Mutating a nanobody against a dinitrogenase cofactor biosynthesis domain

The target was a dinitrogenase iron-molybdenum cofactor biosynthesis domain-containing protein from Synergistota.

Target sequence, possibly one domain of the protein: MKKAAVALDGGVVSEHFGRTREFLFVTIEDGKETKRELLAPPGGEHVPGLFPNWVKSMGADTVVAGGMGAQAKNLFRSFGIEICTVPPMDAESAVKALLSGSLESVDKECDHGHGRTCGK

Starting nanobody, numbered sequentially like the target: QVQLVESGGGLVQPGGSLRLSCAASGFTISNFYMGWYRQAPGKQRELVARFKIGRGAYYADSVKGRFTISGDNAKNTVYLQMNSLKPEDTAVYYCNALNLRTYTPGGTNEYWGQGTQVTVSS

Folding the sequences together gives this model.
Amino acid sequence: MKKAAVALDGGVVSEHFGRTREFLFVTIEDGKETKRELLAPPGGEHVPGLFPNWVKSMGADTVVAGGMGAQAKNLFRSFGIEICTVPPMDAESAVKALLSGSLESVDKECDHGHGRTCGK
Amino acid sequence: QVQLVESGGGLVQPGGSLRLSCAASGFTISNFYMGWYRQAPGKQRELVARFKIGRGAYYADSVKGRFTISGDNAKNTVYLQMNSLKPEDTAVYYCNALNLRTYTPGGTNEYWGQGTQVTVSS
Repeated sequence: MKKAAVALDGGVVSEHFGRTREFLFVTIEDGKETKRELLAPPGGEHVPGLFPNWVKSMGADTVVAGGMGAQAKNLFRSFGIEICTVPPMDAESAVKALLSGSLESVDKECDHGHGRTCGK
Repeated sequence: QVQLVESGGGLVQPGGSLRLSCAASGFTISNFYMGWYRQAPGKQRELVARFKIGRGAYYADSVKGRFTISGDNAKNTVYLQMNSLKPEDTAVYYCNALNLRTYTPGGTNEYWGQGTQVTVSS
């Protein structure tokens, strides 16, 4: 069982993790979606570590966003949560790509410099 | 039964305007994330605009400032106002509805209209 947290603004993957208004949590079993839950994050303020700790507490293995600051990235790395950075895309398109193994991270700063498949 | 029916497409000269309509039945549009996609010949379908009534809207960079998505709850209808049209806007435009709040077995959280053709040509 795997769980992905998709940061959303207006139904589209959020470009700014720290200002995300809704998260779509998708539970994946045997490559198929078995549950989804759309939740507002706690507080809604810029409290250091609040969103990454909450995402961890929800049991996510992967977080999907358009971008996030270094503090959030460091926390996710320390939690062993995969960071998937994507261009603006519809929530359902992101979910479908996760389920099919075709969602690619475009994060050029850290690990690879090339896209990698998310949610493995 | 959920249904989305687009209308308002047509032939228009560059710089012109069109207003697309998407009449929805079988659900209430204020409960869904409503949006527009387009697909030009030989290209991938792309998201143009997305919103939920009462919330901010997303627009693709290529249409920002020229297109406006809106909704009329009384008519259960979503609109796309397209101004300053360019030949590059030529495509079939599709209305789309997403239910992101709860899981629905079988993947029926997404609904599509049949599309309406927009052609921008001199």

All structures were computer models, and the effects on binding were predicted from them rather than measured.

Round 1 combined N99D/L100A in the nanobody's CDR3 loop, where Asn99 grazed the target's Arg36 and Leu100 rested against its Ala91. The pair was expected to hurt binding severely. No reliable bound arrangement emerged. Alanine removes most of leucine's hydrophobic bulk and aspartate adds a charge, but their effects could not be separated.

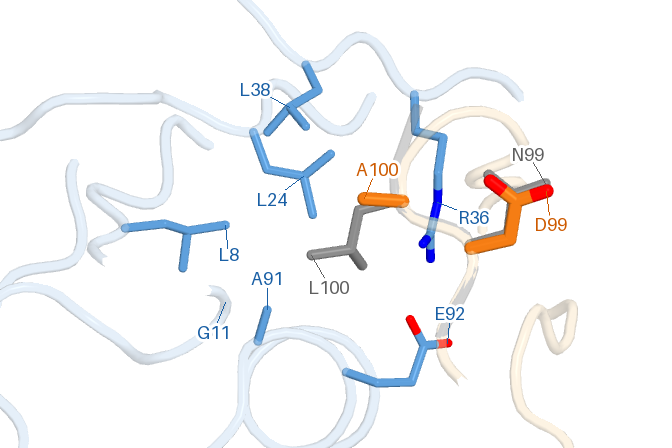
N99D/L100A overlaid on the earlier pose near target Arg36 and Ala91, with old side chains in gray, new ones in orange and target residues in blue. Here and below, any dashes link polar atoms that lie close in one sampled model; the text counts only contacts that most of the models share.

Round 2 returned to the starting design with E110S. The nanobody's Glu110, in CDR3, formed a salt bridge with the target's Lys96 and touched Glu92, while lying close to the like charge of Asp90. The prediction was that serine would hurt a great deal. The complex could not be modelled with confidence, so it was unclear whether the lost contacts or a change in the loop's shape mattered more.

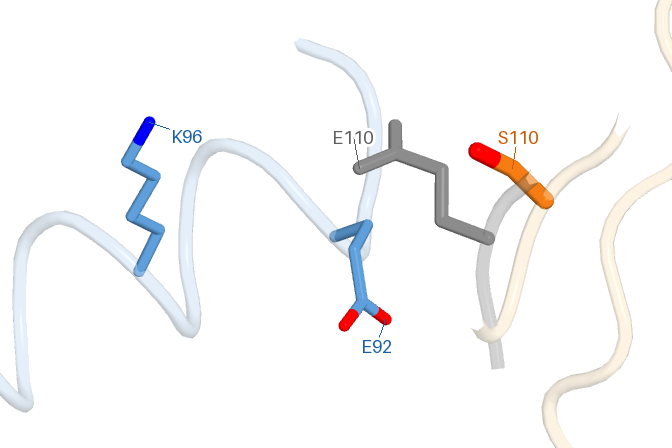
E110S with target Glu92 and Lys96.

In round 3, Y58L/Y103W replaced two nanobody tyrosines. Tyr58 in CDR2 lay against the target's Val12 and Pro88, while Tyr103 in CDR3 lined target residues Glu33, Thr34 and Lys35 and hydrogen-bonded to the Glu33 backbone. Together the mutations were expected to hurt badly, and the nanobody had no dependable placement. Leucine lacks a flat ring and tryptophan needs more room, so either could have spoiled the fit.

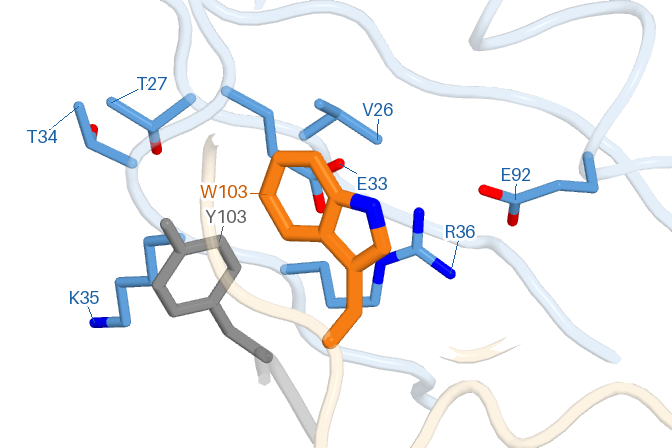
Y103W overlaid on the earlier pose beside target Glu33, Thr34 and Lys35.

Round 4 tested L100V alone, shortening the CDR3 side chain that touched the target's Ala91. This too was expected to hurt greatly. The model gave no trustworthy pose. Valine is hydrophobic like leucine, but it reaches less far and branches next to the backbone, which suggested that shape mattered here as well as hydrophobicity.

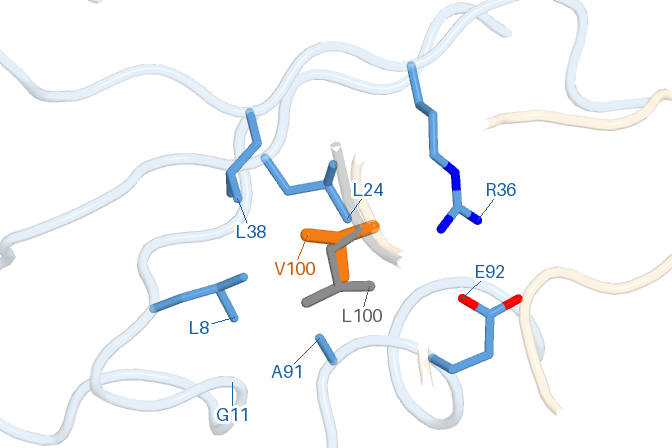
L100V overlaid on the earlier pose among target Leu24, Leu38 and Ala91.

Round 5 tried E110I, putting a branched hydrocarbon in place of the nanobody glutamate that paired with the target's Lys96 and sat near Asp90 and Glu92. Isoleucine was expected to hurt substantially. With no convincing complex, the cause stayed open, but removing a negative charge near the target's acidic residues was evidently not sufficient by itself.

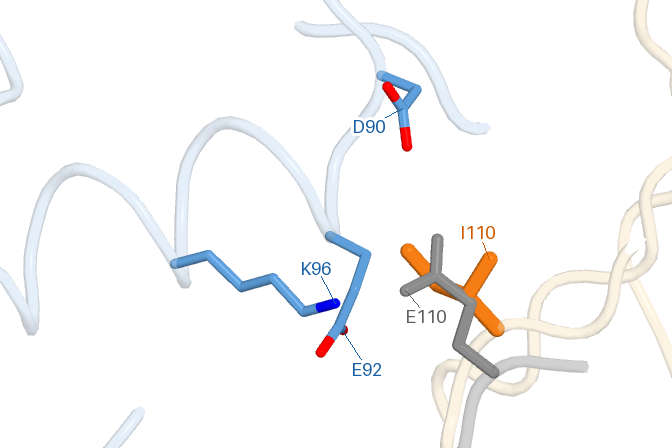
E110I with target Asp90, Glu92 and Lys96.

Round 6 made Y103F, deleting the hydroxyl from the CDR3 tyrosine that hydrogen-bonded to the target's Glu33 backbone and lay along Glu33 to Lys35. Predicted binding was essentially unchanged, and the starting design remained the running best. Phenylalanine kept the packing against all three residues but lost the hydrogen bond. That bond therefore seemed to add little, perhaps because water can satisfy an exposed backbone group about equally well.

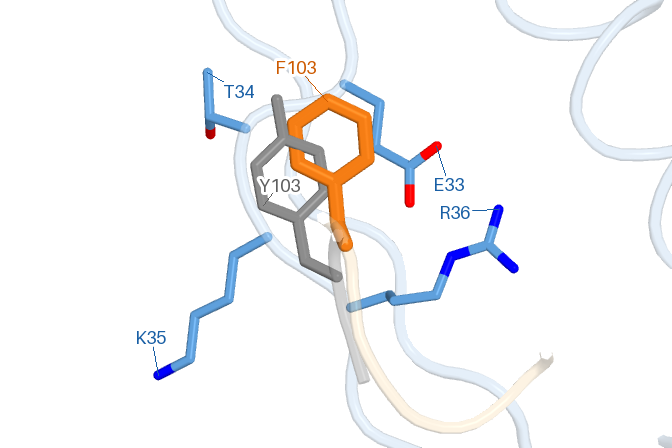
Y103F alongside target Glu33, Thr34, Lys35 and Arg36.

Round 7 moved to CDR1 with Y33D. The nanobody's Tyr33 covered the target's Gly10, Gly11 and Leu38 and made a hydrogen bond to Glu22. The mutation was expected to hurt, and its bound geometry was uncertain. Glycines leave backbone exposed for a flat ring to lie on, and aspartate probably gave up that packing while bringing a negative charge toward Glu22.

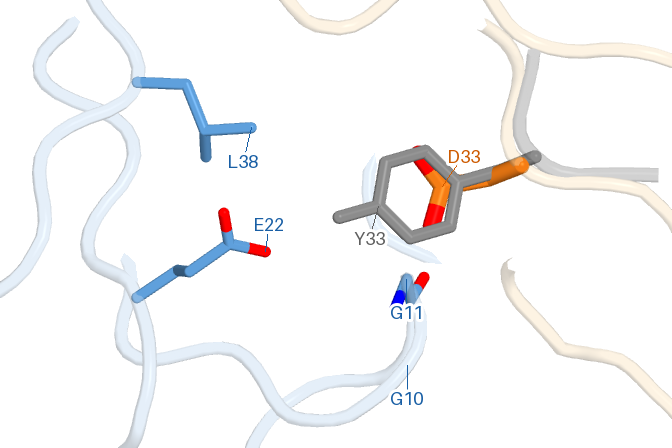
Y33D with target Gly10, Gly11, Glu22 and Leu38.

Round 8 introduced A57H in CDR2, where the nanobody's alanine had no consistent contact with the target. Histidine was expected to help, and this variant became the running best. The new side chain only brushed the target's Gly10, too little to explain the gain. An indirect effect on CDR2, next to the contacting Tyr58, was one possibility.

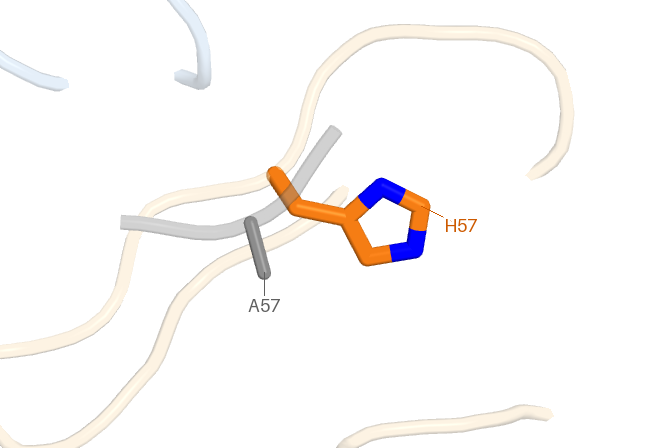
A57H, with no target residue close enough to be drawn.

Round 9 added L100M/E110Y to the A57H design. Of these CDR3 residues, Leu100 touched the target's Ala91, and Glu110 bridged to Lys96 beside Asp90 and Glu92. The combination was expected to hurt heavily. No credible pose was found. Methionine is more flexible than leucine and tyrosine much bulkier than glutamate, but this round alone could not apportion the loss.

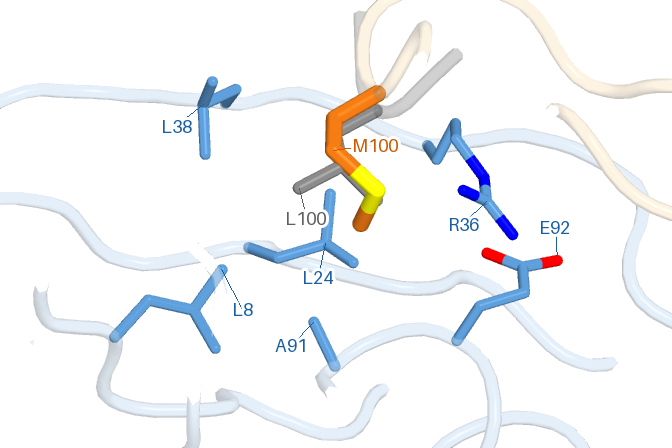
L100M with target Leu24, Leu38, Ala91 and Glu92.

Round 10 applied E110Y by itself to the same running best, again replacing the nanobody's salt-bridge partner for target Lys96. It was expected to hurt, though less than the double mutation, which implied that methionine at position 100 had added to the damage. Tyr110 hydrogen-bonded to the target's Asp90 and packed against Asp90 and Glu92.

Elsewhere, the nanobody's Lys52 gained a salt bridge to target Glu22, and its Arg55 a backbone hydrogen bond to Gly10. However, nanobody Tyr37 and Leu47 lost their contacts with target Asp90, and Leu98 came away from Glu92. The large ring seemed to have won its contacts at its neighbors' expense.

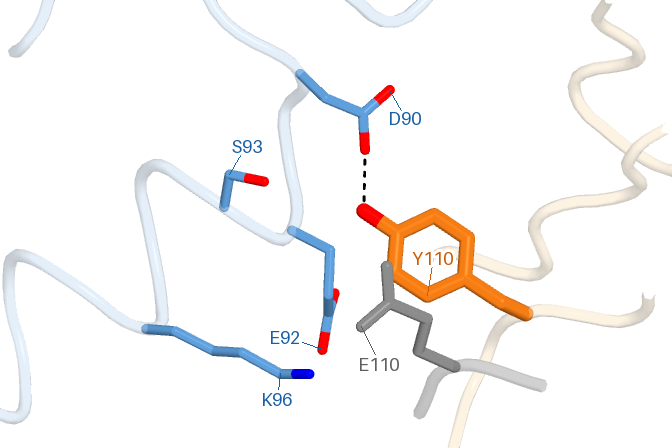
E110Y with target Asp90, Glu92, Ser93 and Lys96.

Round 11 made R50K in CDR2. In the running best, the nanobody's Arg50 touched the target's Gly11 and Asp90 and formed a salt bridge with the latter. Although the charge was conserved, lysine was expected to hurt. It kept only the Gly11 contact. The nanobody's Lys52 and Arg55 gained the same bonds as in round 10, but its Leu47 left target Asp90, Asn99 lost a backbone hydrogen bond to Arg36, and Tyr103 left Lys35. Arginine's longer reach and broad, flat tip probably let it span the glycine loop and an acidic partner in a way lysine could not.

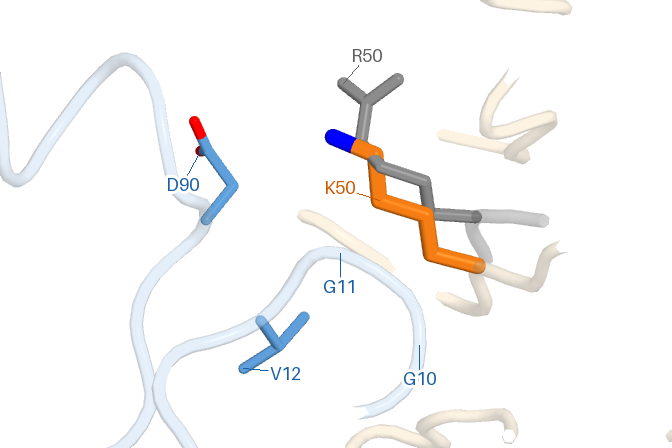
R50K with target Gly10, Gly11, Val12 and Asp90.

Round 12 paired R50L/L100M, altering the nanobody arginine that contacted target Gly11 and Asp90 and the leucine that met Ala91. These mutations were expected to hurt sharply, and the model could not place the nanobody reliably. Leucine cannot form a salt bridge, and methionine was already suspect, so both may have contributed.

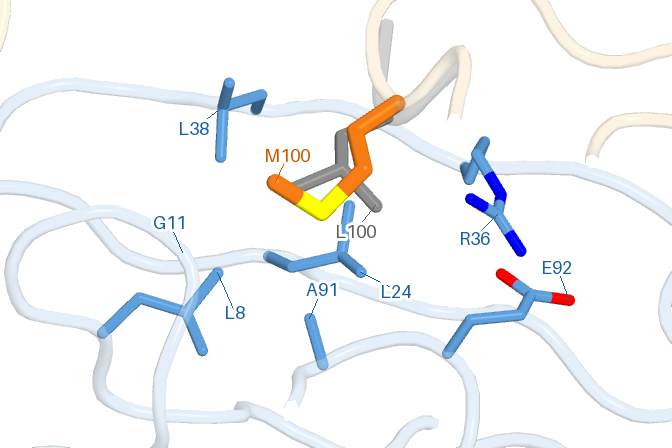
L100M surrounded by target Leu8, Leu24, Leu38 and Ala91.

Round 13 changed two CDR1 residues with N31D/F32L. Neither Asn31 nor Phe32 made lasting contact with the target. The pair was expected to help and joined A57H in the running best. The new residues also stayed clear of the target, but the nanobody's Glu110 no longer touched target Glu92 or sat close to Asp90. A shift that eased charge repulsion could have contributed, although the contacts did not show how it arose or which mutation caused it.

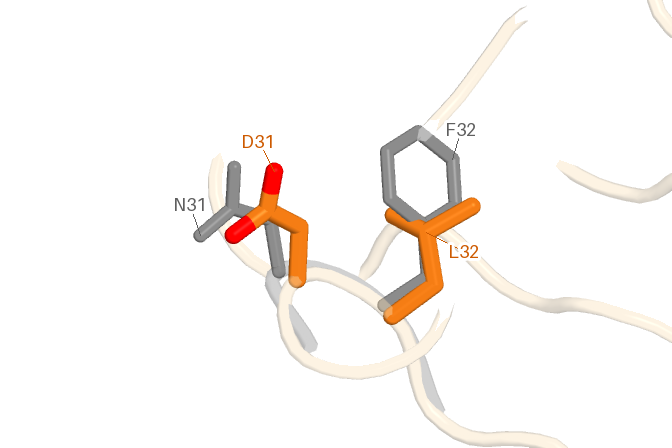
N31D/F32L, with no target residue near enough to be shown.

Round 14 tried L98R/N99Q on this design. In CDR3, Leu98 leaned on the target's Glu92 and Asn99 made a backbone hydrogen bond to its Arg36. The two mutations were expected to hurt markedly. No well-defined complex resulted. Arginine could in principle pair with Glu92, but lengthening two adjacent side chains may have crowded the interface or distorted the loop.

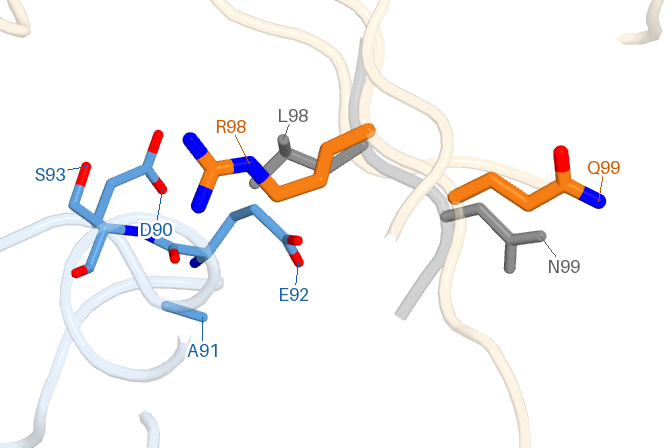
L98R/N99Q overlaid on the earlier pose near target Asp90, Ala91, Glu92 and Ser93.

Round 15 made E110P, at a point when the nanobody's Glu110 retained only its salt bridge to target Lys96. Proline was expected to help greatly and was carried forward. It made just a glancing contact with the target's Glu92. The nanobody's Arg50, however, switched its salt bridge from target Asp90 to Glu92, packed against Gly10 and hydrogen-bonded to the Gly11 backbone. Meanwhile, nanobody Leu47 lost target Asp90, and Asn99 lost its bond to Arg36.

The Lys96 bridge was thus dispensable in this design. Serine, isoleucine and tyrosine had also removed the charge, so proline's restriction of the backbone may have been what allowed a better fit. Those residues were tested on earlier designs, however, so the preceding mutations may also have mattered.

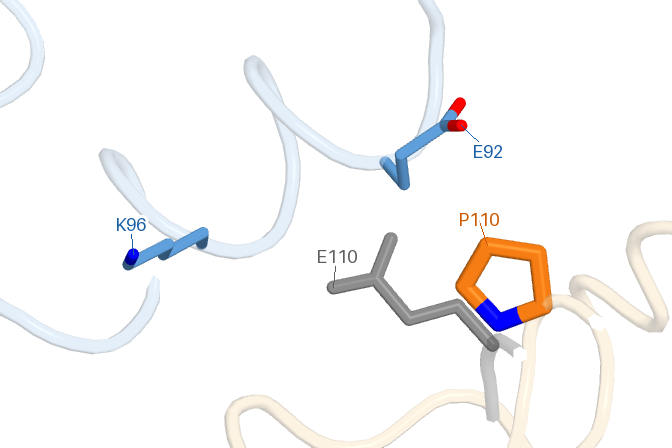
E110P with target Glu92 and Lys96.

The best design overall carried N31D/F32L/A57H/E110P. It had a confidently modelled interface and was predicted to bind far better than the start.

Final sequence: QVQLVESGGGLVQPGGSLRLSCAASGFTISDLYMGWYRQAPGKQRELVARFKIGRGHYYADSVKGRFTISGDNAKNTVYLQMNSLKPEDTAVYYCNALNLRTYTPGGTNPYWGQGTQVTVSS

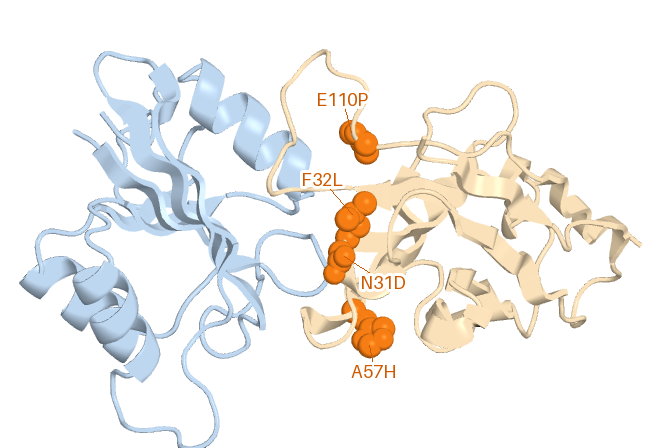
The final complex, with the target in pale blue, the nanobody in pale orange and the mutated side chains as orange spheres.

Against this target, the predictions favored a flat ring at nanobody position 33, covering target Gly10 and Gly11 and hydrogen-bonding to Glu22. They favored arginine at 50, linking that glycine loop to Glu92, and leucine at 100, which in the final model nestled among target Leu24, Leu38 and Ala91. Position 103 accepted tyrosine or phenylalanine in the starting design, and its tyrosine ended up against target Glu92 and Val95. The final interface also drew on nanobody Lys52 and Arg55 pairing with target Glu22, Tyr37 bonding to Asp90 and Glu92, Tyr58 covering Val12 and Leu98 meeting Glu92, though none of these was mutated alone.

The predictions argued against shortening Leu100, replacing Arg50 even with lysine, putting aspartate at 33, or using serine, isoleucine or tyrosine at 110. They favored keeping the central contact residues while adjusting their surroundings, with histidine at 57, the aspartate and leucine pair at 31 and 32, and proline at 110, all of which barely reached the target, if at all.